# Substitutions in a minibinder against FabZ

The target was 3-hydroxyacyl-[acyl-carrier-protein] dehydratase FabZ from Planctomycetota.

Target sequence: MKFILVDRITELEPGRRIVAHKALSLAEEYLADHFPRFPVLPGVLMLEAMVQSAAWLVRASLDFAPSLIVLREARNVTYKSFVAPGQILTIEAACKEMNGEMSVFSARGHVGPREMLKGQITLRHLNLTDTDPAYAENDARLRARMRNLFDLLYKTSPVGATAASGS

Starting binder, 63 residues: DLIERIRKVAEAQGFSLKVLSEDKVEFIRGEFRLEINIEMFKKTDEKRLFLDNDIKHIRPLFQ

Predicted structure:
């Protein structure tokens, strides 16, 4: 996966909702061209961060059954402000519909109290074997890779846990 | 002017552009649909930024 935008998953309720983060660093290579005198996260990458967050909710909810998840449709995508280096885009996606083949989300992104974008996202859930049964092992490798990456992004203790030692 | 600029860049990237209203456009390629409200870009100096770079990066990405 070439564009891993989600840096951390902070909340996840299978079948229902996810909260994730994209931290923007000036070190990200695409900012050199967007824009030399005022670097900002491209709008399409803000959308992609919402898509990746929703896709993580799908994978976790379906026990990684789909190997591939693609954006089929986005509706009413509305941009409100730019995200600059040093800021964290917090993404919330709420599931409106989910089955084995597709899902629909209401999603938004914010920096602190300020909303940066929102939209409705429709995802398609796929396996390579949907087109050619010979790719079953490729699907299994993709699922395993996604499980490993998910474990890196979502550590269940720090966000949902309160320090027990004084309470 | 803004819509025709968006159309030119969209078509160069292999999308067709459907104008849904004065404030909404839809990028279409195959079954992929992306509907964007462009009102912010009409009201701000940022409309050039949207046209030249964001459109070039629109893709139906795998996850």
């Amino acid at each position: 996966m070439k564009f891993i935008l989600v840096d951390r998953i902070t909340e996840l309720e299978p079948g229902r909702r996810i909260v994730a983060h994209k931290a923007l660093s000036l070190a990200e290579e695409y900012l050199a061209d967007h824009f030399p005198r005022f670097p900002v996260l491209p709008g399409v990458l803000m959308l992609e961060a919402m898509v990746q967050s929703a896709a993580w909710l799908v994978r976790a909810s379906l026990d990684f059954a789909p190997s591939l998840i693609v954006l089929r449709e986005a509706r009413n995508v509305t941009y409100k402000s730019f995200v600059a280096p040093g800021q964290i885009l917090t993404i919330e996606a709420a599931c409106k519909e989910m089955n084995g083949e597709m899902s629909v989300f209401s999603a938004r992104g914010h920096v602190g109290p300020r909303e940066m974008l929102k939209g409705q996202i429709t995802l398609r859930h796929l396996n390579l074997t949907d087109t050619d049964p010979a790719y079953a092992e490729n699907d299994a490798r993709l699922r395993a890779r996604m499980r490993n990456l998910f474990d890196l992004l979502y550590k269940t203790s720090p966000v949902g846990a309160t320090a027990a030692s004084g309470s | 002017d803004l819509i025709e600029r968006i159309r030119k860049v969209a078509e160069a990237q292999g999308f067709s552009l459907k104008v849904l209203s004065e404030d909404k456009v839809e990028f279409i390629r195959g079954e992929f649909r992306l509907e964007i409200n462009i009102e912010m870009f009409k009201k701000t100096d940022e409309k050039r930024l949207f046209l030249d770079n964001d459109i070039k990066h629109i893709r139906p990405l795998f996850q």

All structures and binding outcomes here were predicted, with no experimental measurements behind them.

## M40F/P60I

Binder Met40, in helix 2, lay against target Tyr79 and Lys80, while binder Pro60, in helix 3, had no lasting contact. Predicted target engagement improved over the starting design, and M40F/P60I became the incumbent.

Phe40 extended the contact to target Ser81 and Phe82, and Ile60 met target Leu45 and Glu48. The ring probably covered the aromatic loop more fully, while isoleucine offered nonpolar surface and better helix geometry. Neither substitution was tested alone.

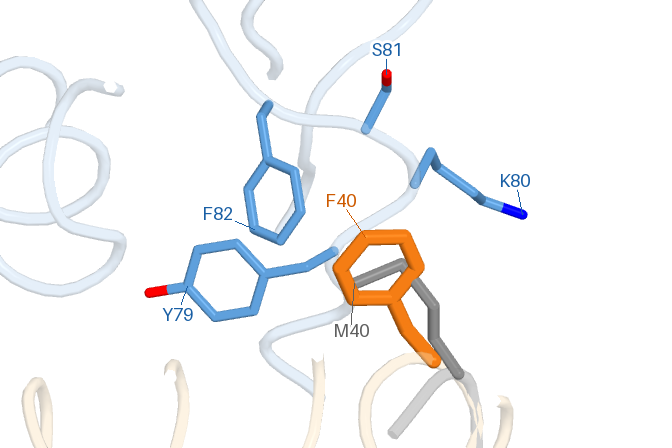
M40F beside target Tyr79, Lys80, Ser81 and Phe82, with the old side chain gray, the new one orange and target residues blue. The close-ups each come from a single predicted structure, whose polar contacts are dashed; the text counts only contacts that most of the models share.

## N53H

Binder Asn53, in helix 3, hydrogen-bonded to target His34 and rested against it and Phe35. Histidine made no appreciable difference to modelled complex formation and was not kept.

His53 still touched target His34 but lacked the hydrogen bond, suggesting that this bond was dispensable.

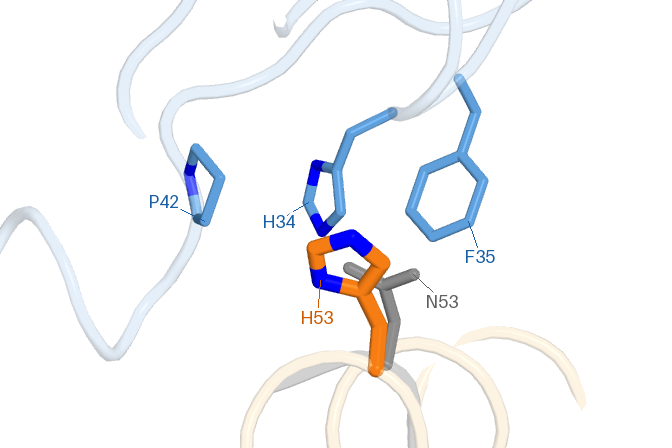
N53H with target His34, Phe35 and Pro42.

## H57I

Binder His57, in helix 3, only grazed target Val44. The mutant was expected to bind about as avidly as the incumbent, which stayed.

Ile57 settled against target Pro42 and Val44, but binder Asn53 and Asp54 lost hydrogen bonds to the target. The added nonpolar contact may have just offset those losses.

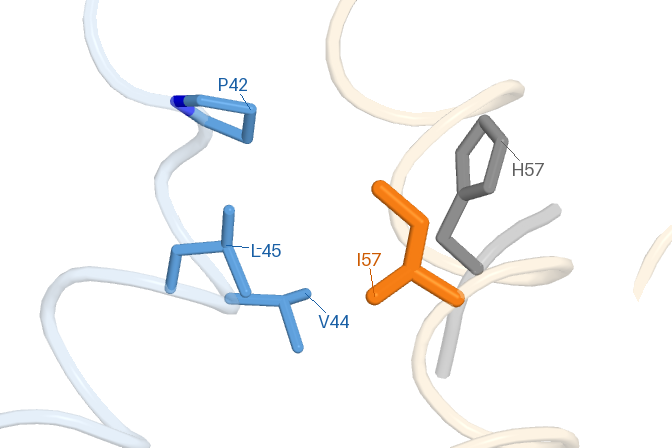
H57I with target Pro42, Val44 and Leu45.

## F32L/F40E

Binder Phe32, in strand 3, touched target Leu71, and binder Phe40 covered the target loop from Tyr79 to Phe82. Predicted binding went down, and the pair was dropped.

Leu32 reached target Leu71 and Arg72, whereas Glu40 merely brushed target Tyr79. A carboxylate was probably a poor replacement for a ring on this aromatic patch, although Leu32 may have contributed.

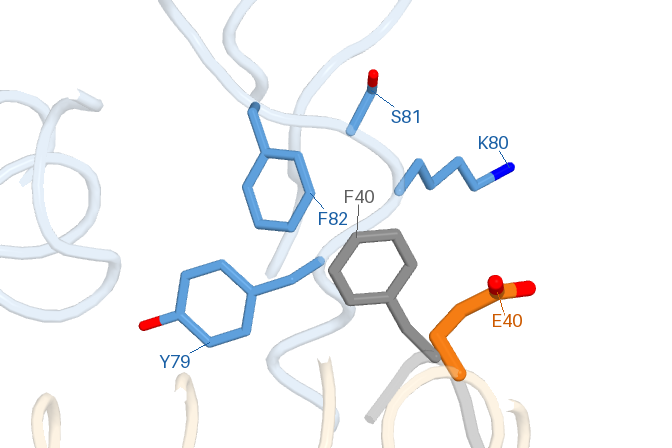
F40E with target Tyr79, Lys80, Ser81 and Phe82.

## E31K/F40L

Binder Glu31, in a loop, formed a salt bridge with target Arg72, and binder Phe40 spanned target Tyr79 to Phe82. The prediction flagged an affinity loss, so the incumbent stood.

Lys31 touched target Arg72 without the bridge, and Leu40 reached only target Tyr79 and Lys80. Either the charge reversal or the reduced loop coverage could have been responsible.

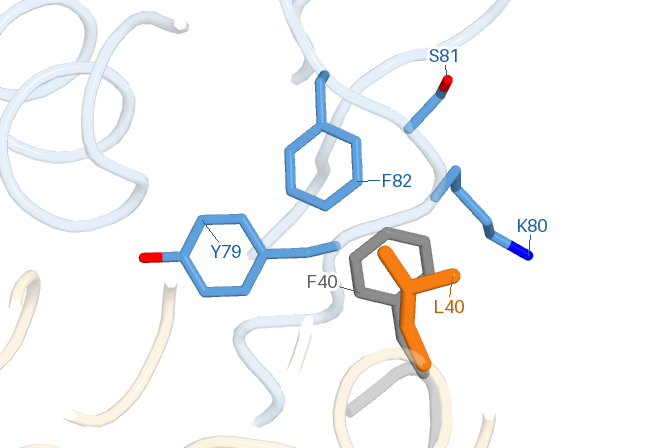
F40L with the target loop from Tyr79 to Phe82.

## L34K/N53T

Binder Leu34, in strand 3, lightly touched target Leu47, Ala74 and Val77, while binder Asn53 hydrogen-bonded to target His34. Computationally, the mutant bound far less favorably than the incumbent and was discarded.

No reliable bound arrangement emerged, so its contacts could not be read. A lysine charge facing nonpolar residues was a plausible cause, though its effect was not separated from that of Thr53.

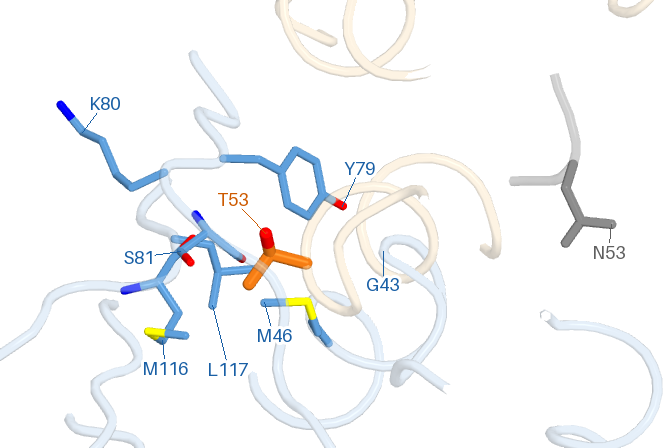
N53T laid onto the incumbent's pose, with target residues including Gly43, Met46 and Tyr79.

## K24E

Binder Lys24, in strand 2, made marginal contact with target Asn76. Predicted engagement with glutamate was comparable to the incumbent's, and lysine stayed.

Glu24 had no persistent target partner, suggesting that this position was too peripheral for its charge to matter much.

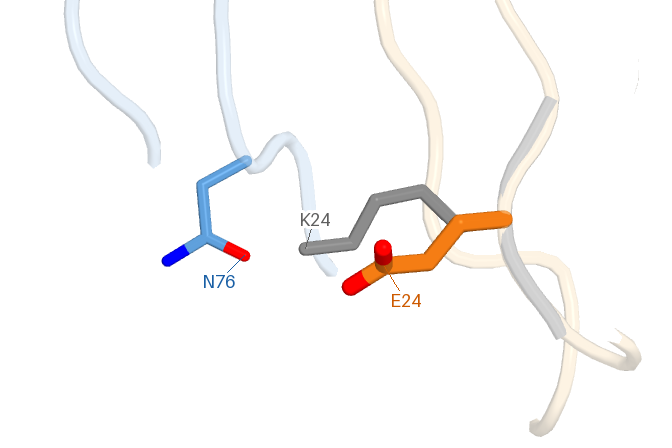
K24E near target Asn76.

## E26R/F32L

Binder Glu26, in strand 2, formed a salt bridge with target Arg75, and binder Phe32 leaned on target Leu71. The computed consequence for complex formation was a loss, and neither substitution was kept.

Arg26 found no steady partner, and Leu32 touched target Leu71 and Arg72. Binder Phe40 also slipped off target Tyr79, Ser81 and Phe82. Charge repulsion may have shifted the binder, but Leu32 could not be cleared of a role.

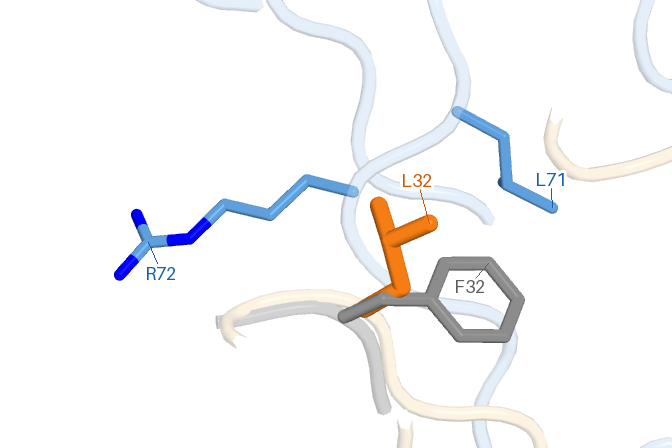
F32L with target Leu71 and Arg72.

## E31F

The binder's loop residue Glu31 paired its charge with target Arg72. With phenylalanine there, the binder was expected to hold the target about as tightly as the incumbent, which remained.

Phe31 lay against target Arg72 and hydrogen-bonded to it through the binder backbone. The salt bridge therefore appeared replaceable.

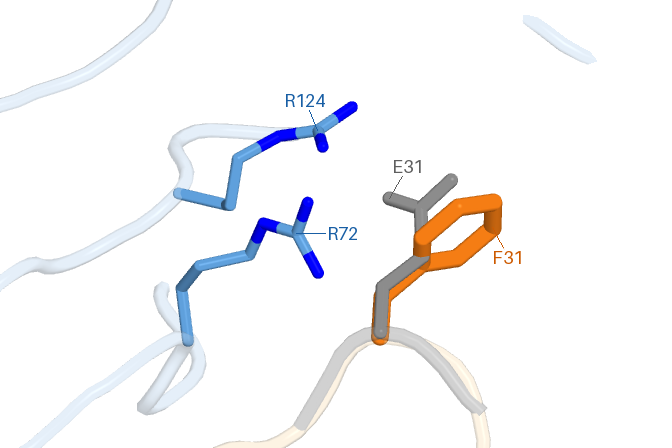
E31F with target Arg72 and Arg124.

## L49Q

Binder Leu49, in helix 3, rested on target Phe35. Predicted binding went up, and the L49Q mutant became the incumbent.

Gln49 only skimmed target Phe35, and binder Glu26 came near the like-charged target Glu73. These contacts did not explain the gain. A polar side chain might simply have suited the interface rim.

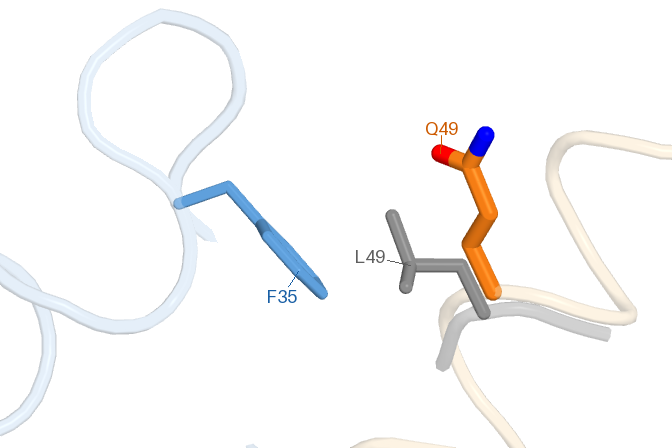
L49Q beside target Phe35.

## F50Y/L61Y

In binder helix 3, Phe50 touched target Phe35, Phe38, Val40 and Phe82, while Leu61 touched target Val44, Leu47, Glu48 and Leu71. The pair was flagged as making little difference to predicted affinity and was not adopted.

Tyr50 left target Phe38 but hydrogen-bonded to the target backbone at Leu41 and Gly43. Tyr61 lay against target Phe3, Val44 and Leu45. Gains and losses may have cancelled.

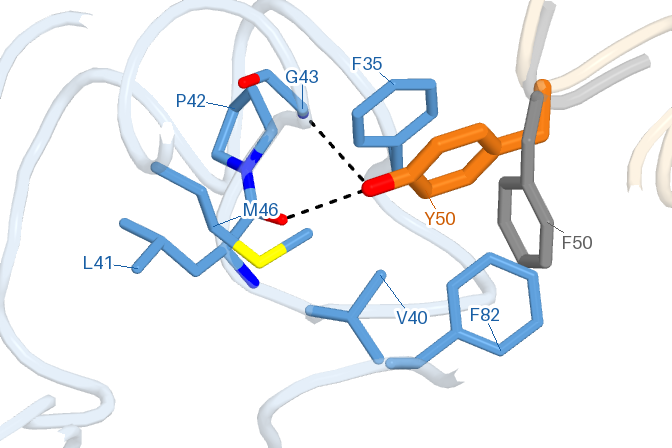
F50Y with target residues including Phe35, Val40, Leu41, Gly43 and Phe82.

## L34E

Binder Leu34 made only light contact from strand 3 with target Leu47, Ala74 and Val77. In the computation, the glutamate mutant bound much less favorably than the incumbent and was rejected.

As with the mutant carrying Lys34, no dependable pose was found. This single substitution suggested that burying a charge here was costly, however modest the leucine's contacts looked.

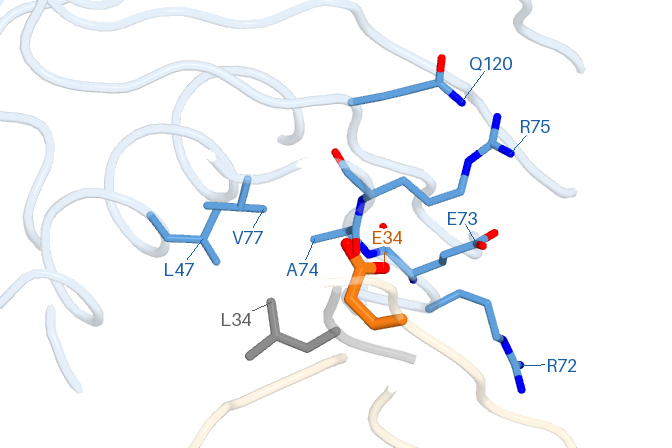
L34E laid onto the incumbent's pose, with target residues including Leu47, Ala74 and Val77.

## F32M/F50M

Binder Phe32 met target Leu71, and binder Phe50 sat among target Phe35, Phe38, Val40 and Phe82. Modelled engagement improved, and both methionines passed into the new incumbent.

Met32 only grazed target Arg72, while Met50 retained the target phenylalanines. Binder Asp54 gained a hydrogen bond to the backbone of target Val44, and binder Phe62 reached target Leu71. Flexible side chains may have let helix 3 settle better, but neither substitution could be credited alone.

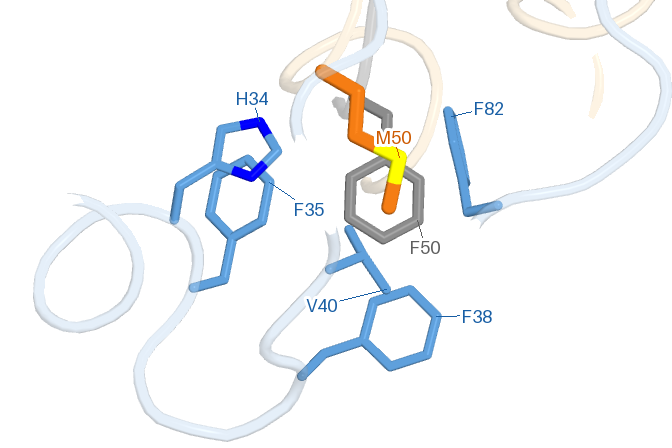
F50M with target His34, Phe35, Phe38, Val40 and Phe82.

## L61M

Binder Leu61, in helix 3, fitted against the target helix at Val44, Leu47 and Glu48. Methionine brought a large loss in predicted complex formation, so leucine stayed.

Met61 traded target Leu47 for Phe3 and Leu45, and binder Ile60 lost its hold on target Leu45 and Glu48. That disruption may have mattered, but it was an incomplete explanation, since a similar shift was tolerated in F50Y/L61Y.

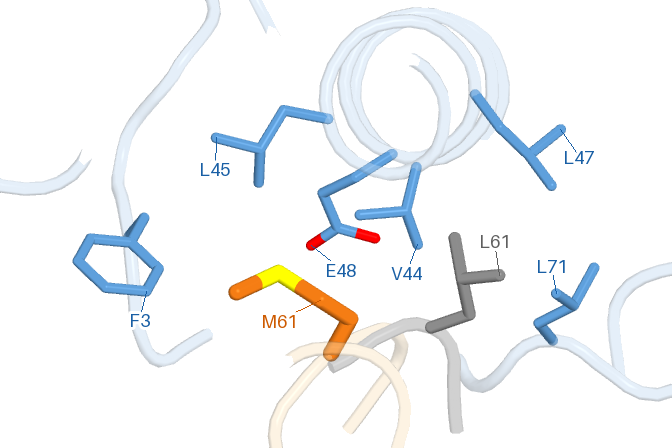
L61M with target residues including Phe3, Val44, Leu45, Leu47 and Glu48.

## M50R/N53R

In binder helix 3, Met50 touched target Phe35, Phe38 and Phe82, and Asn53 hydrogen-bonded to target His34. The mutant was expected to bind less avidly than the incumbent and was set aside.

Arg50 kept those aromatic contacts and hydrogen-bonded to the backbone of target Phe38, while Arg53 left target His34 for Phe35. Stripping water from charged groups on this nonpolar patch probably cost more than the new bond repaid.

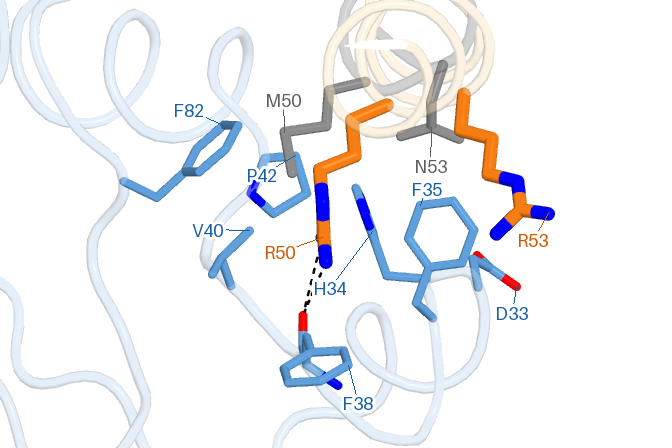
M50R/N53R with target residues including His34, Phe35, Phe38 and Phe82.

## M32Y/Q63S

Binder Met32, in strand 3, brushed target Arg72, and the binder's terminal Gln63 brushed target Lys2 and Val70. Predicted binding stayed put, as did the incumbent.

Tyr32 made faint contact with target Leu71 and Arg72, and Ser63 with target Lys2. Neither position seemed to carry much of the interface.

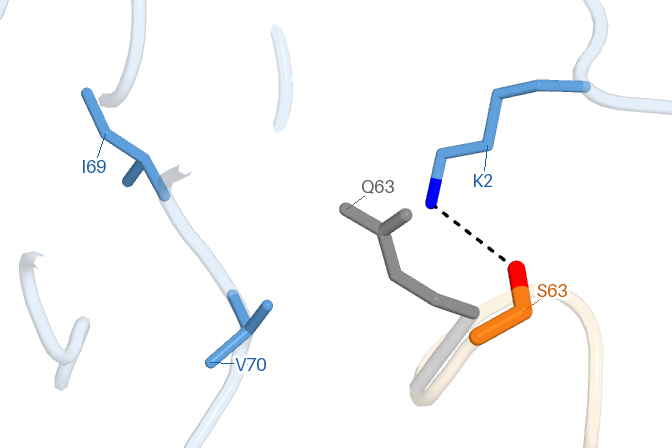
Q63S with target Lys2, Ile69 and Val70.

## I60V

Binder Ile60, in helix 3, lay against target Leu45 and Glu48. The prediction flagged a large affinity loss for valine, and isoleucine was retained.

Val60 touched the same residues, although binder Phe62 lost target Leu71. A shorter side chain may have loosened the fit, but the contacts did not account for so large an effect.

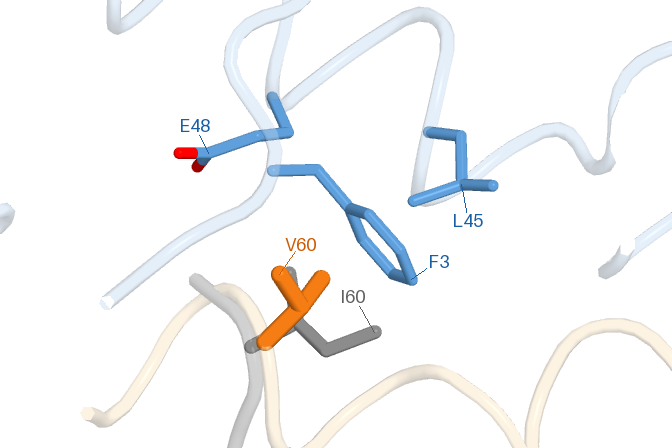
I60V with target Phe3, Leu45 and Glu48.

## F32M/M40F/L49Q/F50M/P60I

The best design carried these five substitutions and was predicted to bind far better than the starting binder, with a confidently modelled interface.

Final sequence: DLIERIRKVAEAQGFSLKVLSEDKVEFIRGEMRLEINIEFFKKTDEKRQMLDNDIKHIRILFQ

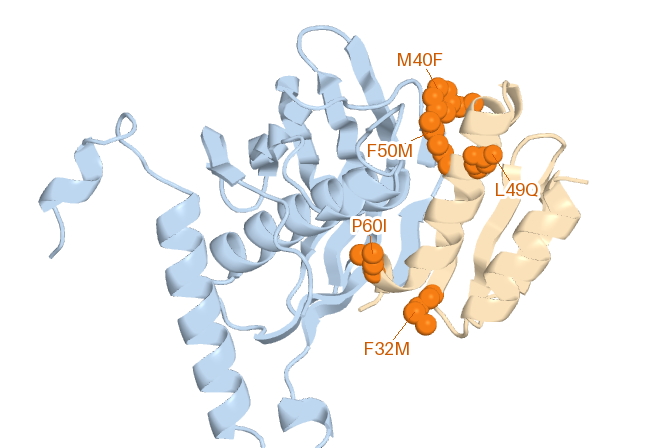
The whole final complex, with the target pale blue, the binder pale orange and side chains that differ from the start as orange spheres.

## What the predictions favored

The favored binder paired its strand 3 with the target, with Arg33, Glu35 and Asn37 making backbone hydrogen bonds to target Arg72, Ala74 and Val77. These binder residues were never varied, nor was Asp54, which hydrogen-bonded to the target backbone at Gly43 and Val44.

Around that pairing, the predictions favored well-fitted nonpolar side chains: leucine at binder position 34, phenylalanine at 40 across target Tyr79 to Phe82, and methionine at 50 among target Phe35, Phe38 and Phe82. The evidence for 40 and 50 came only from paired substitutions. Against the target helix, binder Ile60 and Leu61 were strongly preferred to valine and methionine, respectively. Polar glutamine was favored at binder position 49, while 24, 31, 32, 53, 57 and 63 each tolerated some change.

The predictions argued most strongly against charge at binder position 34, a shorter side chain at 60 and methionine at 61. Mutants that removed the ring at 40, put arginines at 50 and 53, or placed positive residues opposite target Arg72 or Arg75 were also disfavored.